# Tuning a nanobody against a DUF4160 protein

The target is a DUF4160 domain-containing protein from the Bacteroidota/Chlorobiota group: MPKLLIIGKFVFTIFSADIEEKRRHVHIISKKGRKYIVAKIWLEPNIEVEKTGNFSKEEINTILKLIEENSVIINEQLDLFYKGEKVKSIKLK

The starting binder is a nanobody of 113 residues: DVQLVESGGGLVQPGGSLRLSCAASESIYKKLGMAWYRQGPGEQRELVAVILSSGSTLYADSVKGRFTISRDNAKNMVYLLMSNLRPEDTAVYYCNRDKYAPWGQGTQVTVSS

The site centres on a helical stretch of the target, where acidic Glu68, Glu69, Glu76 and Asp79 flank hydrophobic Val72 and Ile73. The nanobody meets it with its three binding loops, CDR1 to CDR3, and part of its framework. Residues are numbered sequentially along each chain, not by an antibody scheme.

All structures and binding outcomes here are computed predictions, not measurements. Each round mutates the incumbent, the best design so far.

## CDR3 and the target helix

Round 1 tries Leu58Phe + Asp98Asn. The binder's Leu58 rests on target Ile73, while its Asp98 hydrogen-bonds to target Ser71 and touches Val72. Relative to the incumbent, predicted binding deteriorates.

The variant has no reliable modelled pose, so its contacts are unknown. Neutral asparagine may be a weaker hydrogen-bond partner than aspartate, but the bulkier phenylalanine could equally be responsible.

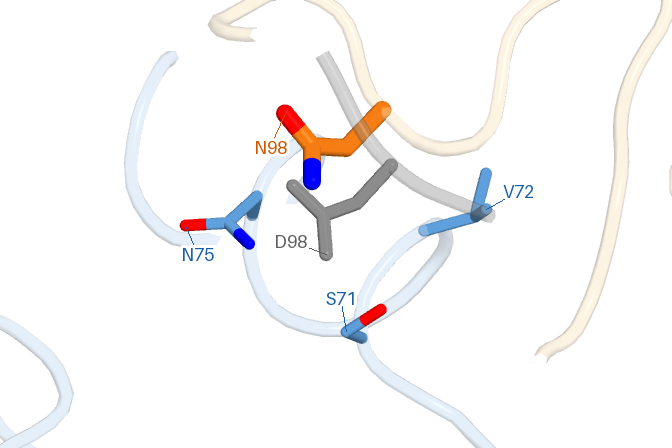
Asp98Asn, with the old side chain in gray, the new one in orange, and target Ser71, Val72 and Asn75 in blue. These views use one predicted model apiece and draw its polar contacts as dashes; the text counts only contacts that most of the models share.

Round 2 tests Lys99Ser + Tyr100Arg. The binder's Lys99 forms salt bridges with target Glu76 and Asp79, and its Tyr100 lies against target Arg24 and Asn75 while hydrogen-bonding to Asp79. The change seems to hurt predicted binding badly.

No dependable pose emerges. The starting design may rely on these contacts too heavily to give them up, and it remains the incumbent.

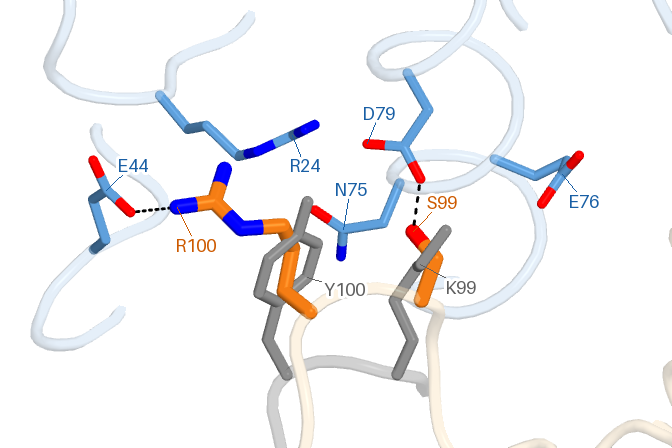
Lys99Ser + Tyr100Arg beside target Arg24, Glu44, Asn75, Glu76 and Asp79.

## CDR1 and CDR2 around target Glu69

Round 3 brings Leu32Tyr + Ser53Thr. The binder's Leu32 sits against target Glu68 and Glu69, and its Ser53 hydrogen-bonds to target Asn70. Once these mutations are made, the binder is predicted to grip more tightly than the incumbent does, and both carry forward.

The new Tyr32 leans on target Glu68, while Thr53 trades the hydrogen bond for contact with target Glu69. An aromatic ring and an extra methyl group may cover the carbon stems of these glutamates better, though their contributions cannot be separated.

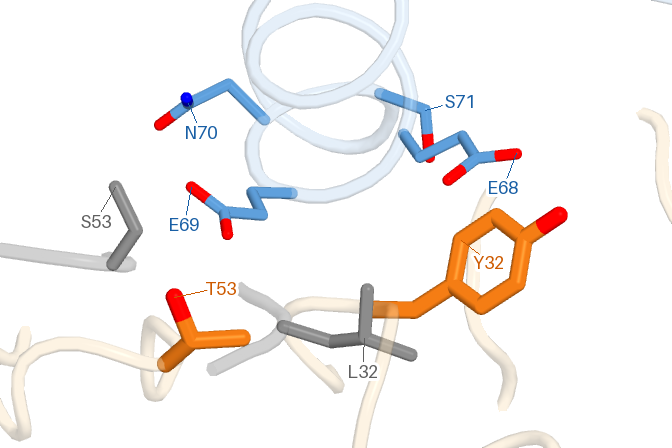
Leu32Tyr + Ser53Thr with target Glu68, Glu69, Asn70 and Ser71.

Round 4 tries Gly33Asp + Thr53Ser. The binder's Gly33 shares a backbone-to-backbone hydrogen bond with target Glu69, the residue that binder Thr53 also touches. Predicted binding strength for the variant is far lower than for the incumbent.

The variant cannot be placed with confidence. Aspartate plausibly adds bulk and negative charge where the backbone approaches an acidic surface, although losing the threonine's methyl group may also matter.

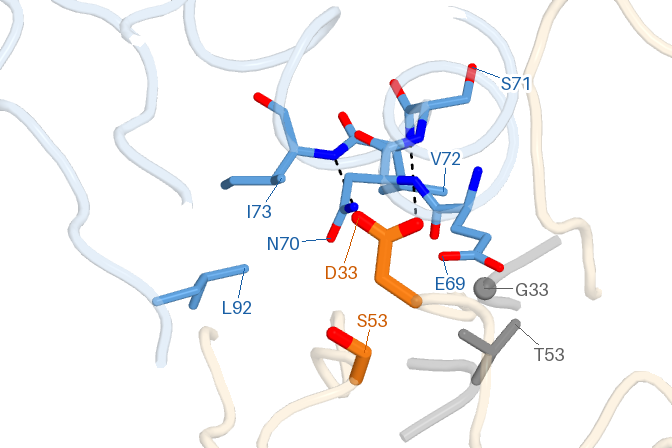
Gly33Asp + Thr53Ser near target Glu69 through Ile73 and Leu92.

## The hydrophobic centre and CDR3

Round 5 pairs Ala35Met + Tyr100Asp. The binder's Ala35 contacts target Val72, and its Tyr100 engages target Arg24, Asn75 and Asp79. Against the incumbent, computed binding deteriorates sharply.

Without a trustworthy pose, there are two suspects. Methionine may not fit where alanine did, and the new aspartate may repel target Asp79.

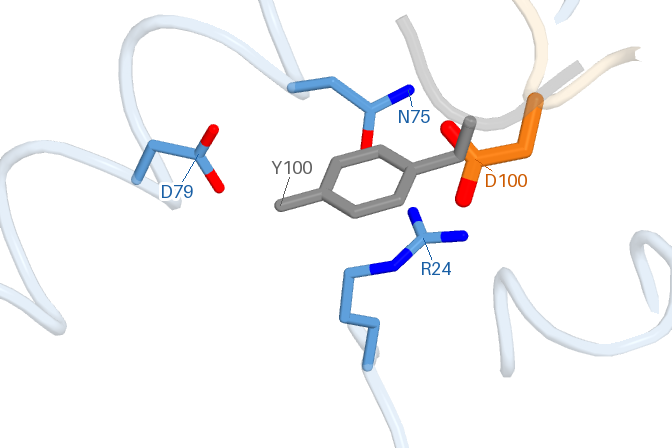
Tyr100Asp, laid onto the earlier design's pose, with target Arg24, Asn75 and Asp79.

Round 6 tests Leu52Ile + Arg97Leu. The binder's Leu52 nestles against target Ile73 and Leu92, while its Arg97 makes a backbone hydrogen bond to target Ser71. This change seems to do great harm to modelled binding.

The pose is again uncertain. Isoleucine branches closer to the backbone than leucine and may fit differently, while replacing the arginine could alter how CDR3 sits.

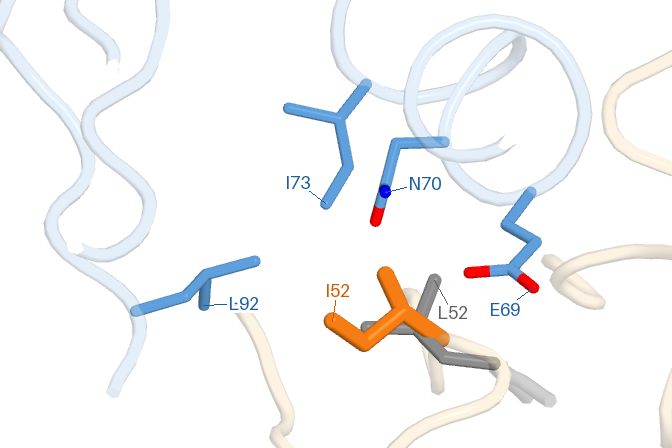
Leu52Ile among target Glu69, Asn70, Ile73 and Leu92.

Round 7 introduces Asp98Gln + Tyr100Ile, replacing the binder side chains that hydrogen-bond to target Ser71 and Asp79, respectively. With both in place, the binder is expected to hold the target far more loosely than the incumbent does.

No clear arrangement is predicted. Isoleucine's side chain cannot hydrogen-bond and glutamine may overshoot the serine, so both links could suffer.

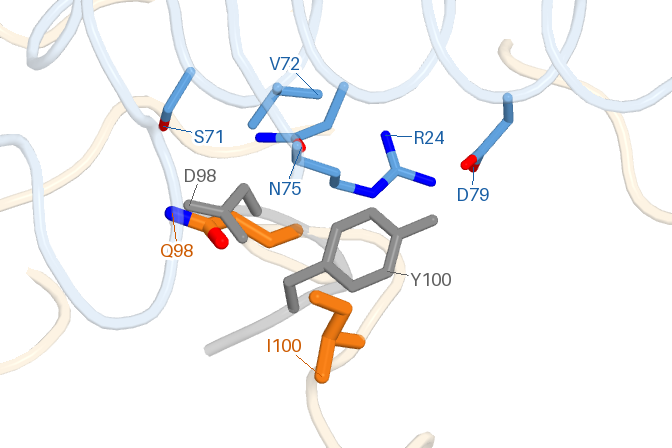
Asp98Gln + Tyr100Ile facing target Arg24, Ser71, Val72, Asn75 and Asp79.

## The charged ends of the site

Round 8 tries Lys31Arg + Ser54Arg. The binder's Lys31 only grazes target Glu68 and Glu69, and its Ser54 has no consistent partner. Binding strength for this variant is predicted to be higher than for the incumbent, so both mutations stay.

The new Arg31 forms a salt bridge with target Glu68, whereas Arg54 merely brushes target Lys93. Arginine's long reach and broad charged tip suit a carboxylate, making the bridge an attractive explanation, but either mutation could contribute.

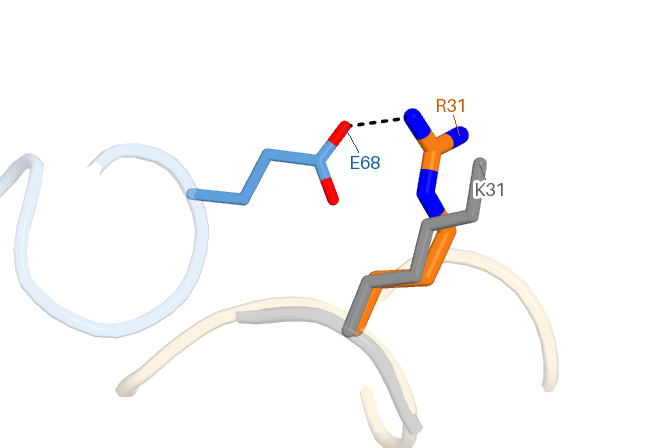
Lys31Arg next to target Glu68.

Round 9 tests Leu52Thr + Tyr100His. The binder's Leu52 still covers target Ile73 and Leu92, and its Tyr100 contacts target Arg24, Asn75 and Asp79. Relative to the incumbent, predicted binding falls steeply.

The smaller Thr52 only skims the hydrophobic pair. His100 keeps contact with target Asn75 alone, and the binder's Asp98 shifts its hydrogen bond from target Ser71 to Asn75. Both replacements are probably too short to maintain the old contacts.

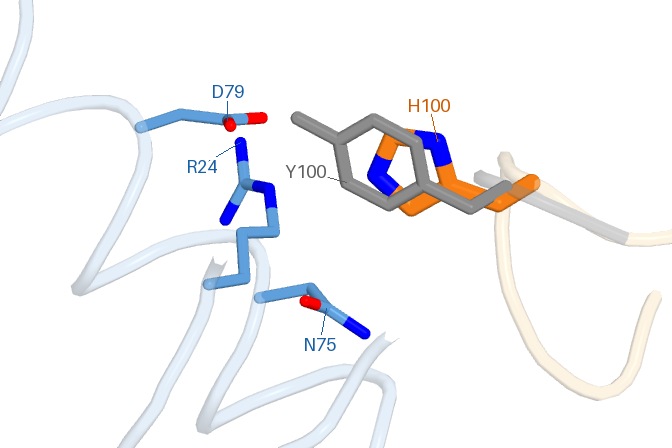
Tyr100His alongside target Arg24, Asn75 and Asp79.

Round 10 applies Lys99Ser + Tyr100Arg to the current incumbent. Here the binder's Lys99 bridges to target Glu76 and Asp79, and its Tyr100 hydrogen-bonds to that same aspartate. The change seems to help predicted binding, and both mutations are kept.

Ser99 now supplies the hydrogen bond to target Asp79. Arg100 reaches target Glu44 for a new salt bridge, which may offset its closeness to the positive target Arg24. Elsewhere, the binder's Tyr32 gains contact with target Ser71, and its Leu52 leaves target Ile73 and Leu92.

This very pair fares badly in round 2. The intervening CDR1 and CDR2 mutations may anchor the nanobody well enough to let CDR3 exchange partners. A mutation's value depends on the design that receives it.

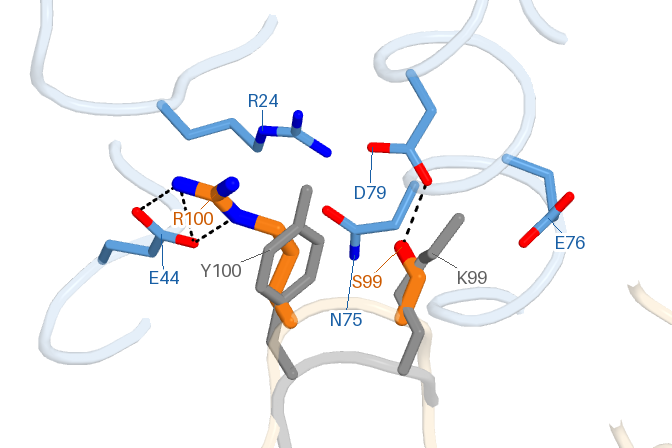
Lys99Ser + Tyr100Arg amid target Arg24, Glu44, Asn75, Glu76 and Asp79.

## Along the helix from target Glu68 to Asn75

Round 11 brings Leu58Asp + Asp98Gly. The binder's Leu58 touches target Ile73, and its Asp98 hydrogen-bonds to target Ser71 and lies against Asn75. Once mutated, the binder is predicted to grip more loosely than the incumbent does.

Asp58 finds no lasting partner, Gly98 makes only faint contact, and the binder's Ser99 loses its bond to target Asp79. New backbone hydrogen bonds appear elsewhere, but apparently cannot make up for the missing side-chain contacts.

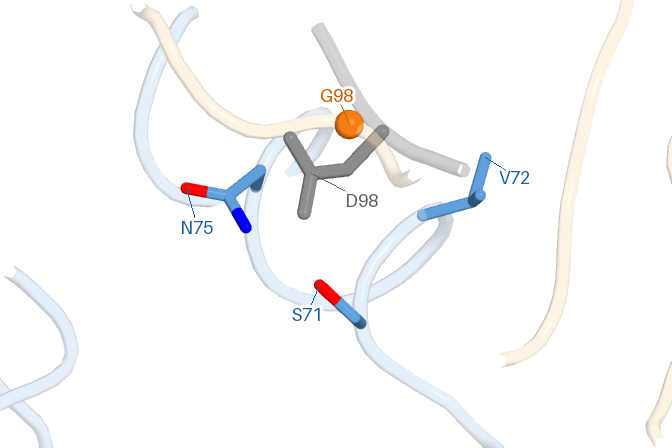
Asp98Gly opposite target Ser71, Val72 and Asn75.

Round 12 tries Arg31Tyr + Asp98Tyr. The binder's Arg31 holds the salt bridge to target Glu68, and its Asp98 the hydrogen bond to target Ser71. Computed binding strength is much lower than for the incumbent.

There is no convincing pose to inspect. Tyrosine cannot form the salt bridge, and a large ring at position 98 may crowd the helix.

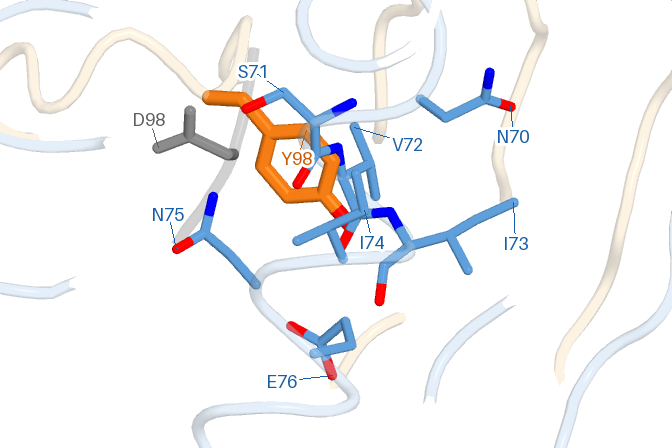
Asp98Tyr, superimposed on the earlier design's pose, with target Asn70 through Glu76.

Round 13 tests Arg31Lys + Leu58Val, changing the binder's partners for target Glu68 and Ile73. Compared with the incumbent, modelled binding deteriorates greatly.

Lys31 makes no salt bridge and Val58 has no stable contact. The binder's Ala35 and Leu47 also lose target Val72, although its Leu52 regains target Ile73 and Leu92. Both swaps preserve chemical class, which suggests that reach and shape matter too.

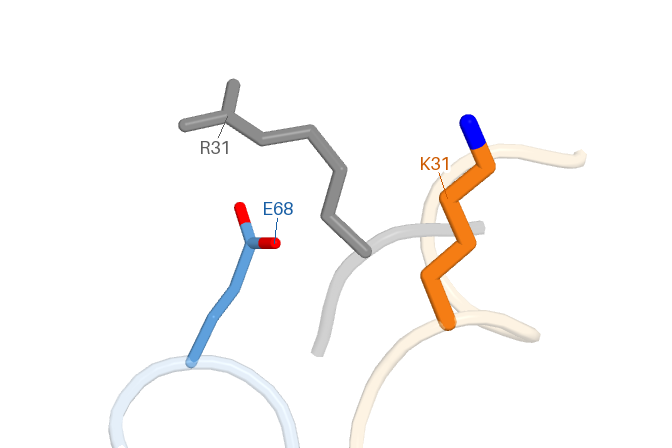
Arg31Lys beside target Glu68.

## Around target Val72 and Asp79

Round 14 introduces Met34Leu + Ser56Thr. The binder's Met34 scarcely reaches target Val72, and its Ser56 makes no regular contact. The change seems to benefit predicted binding, and both mutations carry forward.

Neither new side chain engages the target more than before, but the binder's Arg97 gains a backbone-to-backbone hydrogen bond with target Val72. The mutated residues' own contacts do not explain the gain, which may come from a subtle repositioning of the loops.

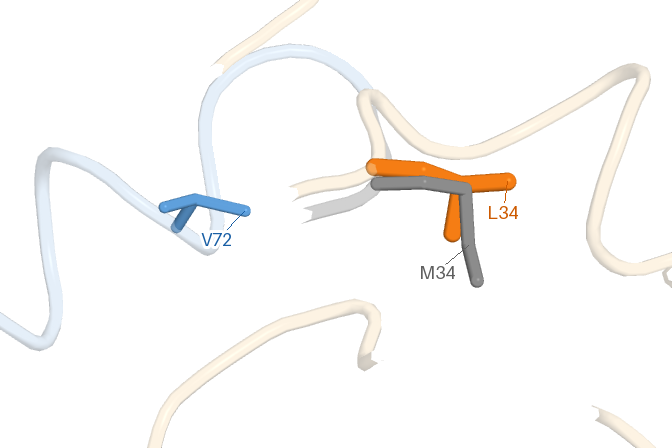
Met34Leu near target Val72.

Round 15 tries Arg97Leu + Ser99Thr. The binder's Arg97 bonds through its backbone to target Val72, and its Ser99 hydrogen-bonds to target Asp79. With these mutations, the binder is expected to grip far more loosely than the incumbent does.

Both hydrogen bonds survive, so they cannot account for the drop. Further away, binder Arg31, Tyr32 and Leu47 lose their packing against target Glu68, Ser71 and Val72, respectively, hinting that the whole nanobody sits differently.

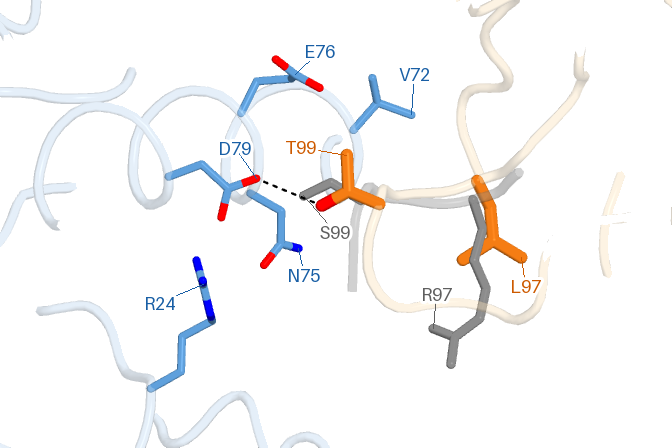
Arg97Leu + Ser99Thr with target Arg24, Val72, Asn75, Glu76 and Asp79.

Round 16 tests Arg54Ser + Ser99Lys. The binder's Arg54 lightly touches target Glu69 and Lys93, while its Ser99 bonds to target Asp79. Predicted binding strength is far below the incumbent's.

Ser54 has no steady partner, while Lys99 recovers its salt bridges to target Glu76 and Asp79. However, the same distant packing is lost as in round 15. Restoring the bridges may cost the binder its overall fit, or its Arg54 may matter more than such light contacts suggest.

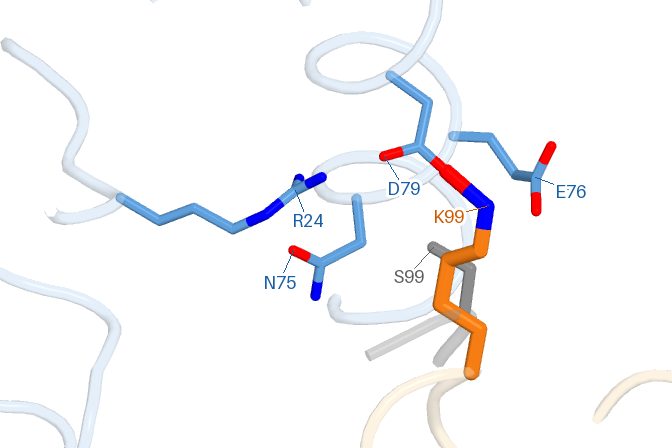
Ser99Lys facing target Arg24, Asn75, Glu76 and Asp79.

## The whole interface

The best design comes from round 14 and is predicted to bind far better than the start. It carries Lys31Arg + Leu32Tyr + Met34Leu + Ser53Thr + Ser54Arg + Ser56Thr + Lys99Ser + Tyr100Arg.

Its sequence is: DVQLVESGGGLVQPGGSLRLSCAASESIYKRYGLAWYRQGPGEQRELVAVILTRGTTLYADSVKGRFTISRDNAKNMVYLLMSNLRPEDTAVYYCNRDSRAPWGQGTQVTVSS

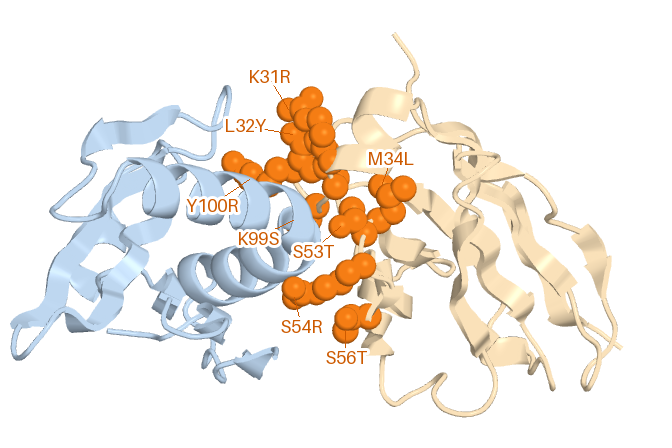
The final complex, with the target in pale blue, the binder in pale orange and the side chains that differ from the start as orange spheres.

Because every round changes a pair of residues, single-position preferences remain inferences. Around target Glu68 and Glu69, the predictions favor a binder with arginine at 31 for a salt bridge, tyrosine at 32 and threonine at 53 for close packing, and glycine at 33 for a backbone hydrogen bond. Over target Val72 and Ile73, they favor keeping the binder's nonpolar Ala35, Leu47, Val50 and Leu58. Its Leu52 also seems worth retaining, as do Leu34, Arg54 and Thr56 despite their little direct contact.

In CDR3, the favored residues are Arg97, bonded through its backbone to target Val72, and Asp98, bonded to target Ser71. With the other loops tuned, a small hydroxyl side chain at 99, serine, serves target Asp79, and a long, positive arginine at 100 reaches target Glu44.

The predictions argue against added bulk at binder positions 33 and 35, shorter side chains at 31, 52, 58 and 100, leucine at 97, and replacing Asp98. They favor a binder that stays seated along the whole helix over one that gains local salt bridges while losing that fit.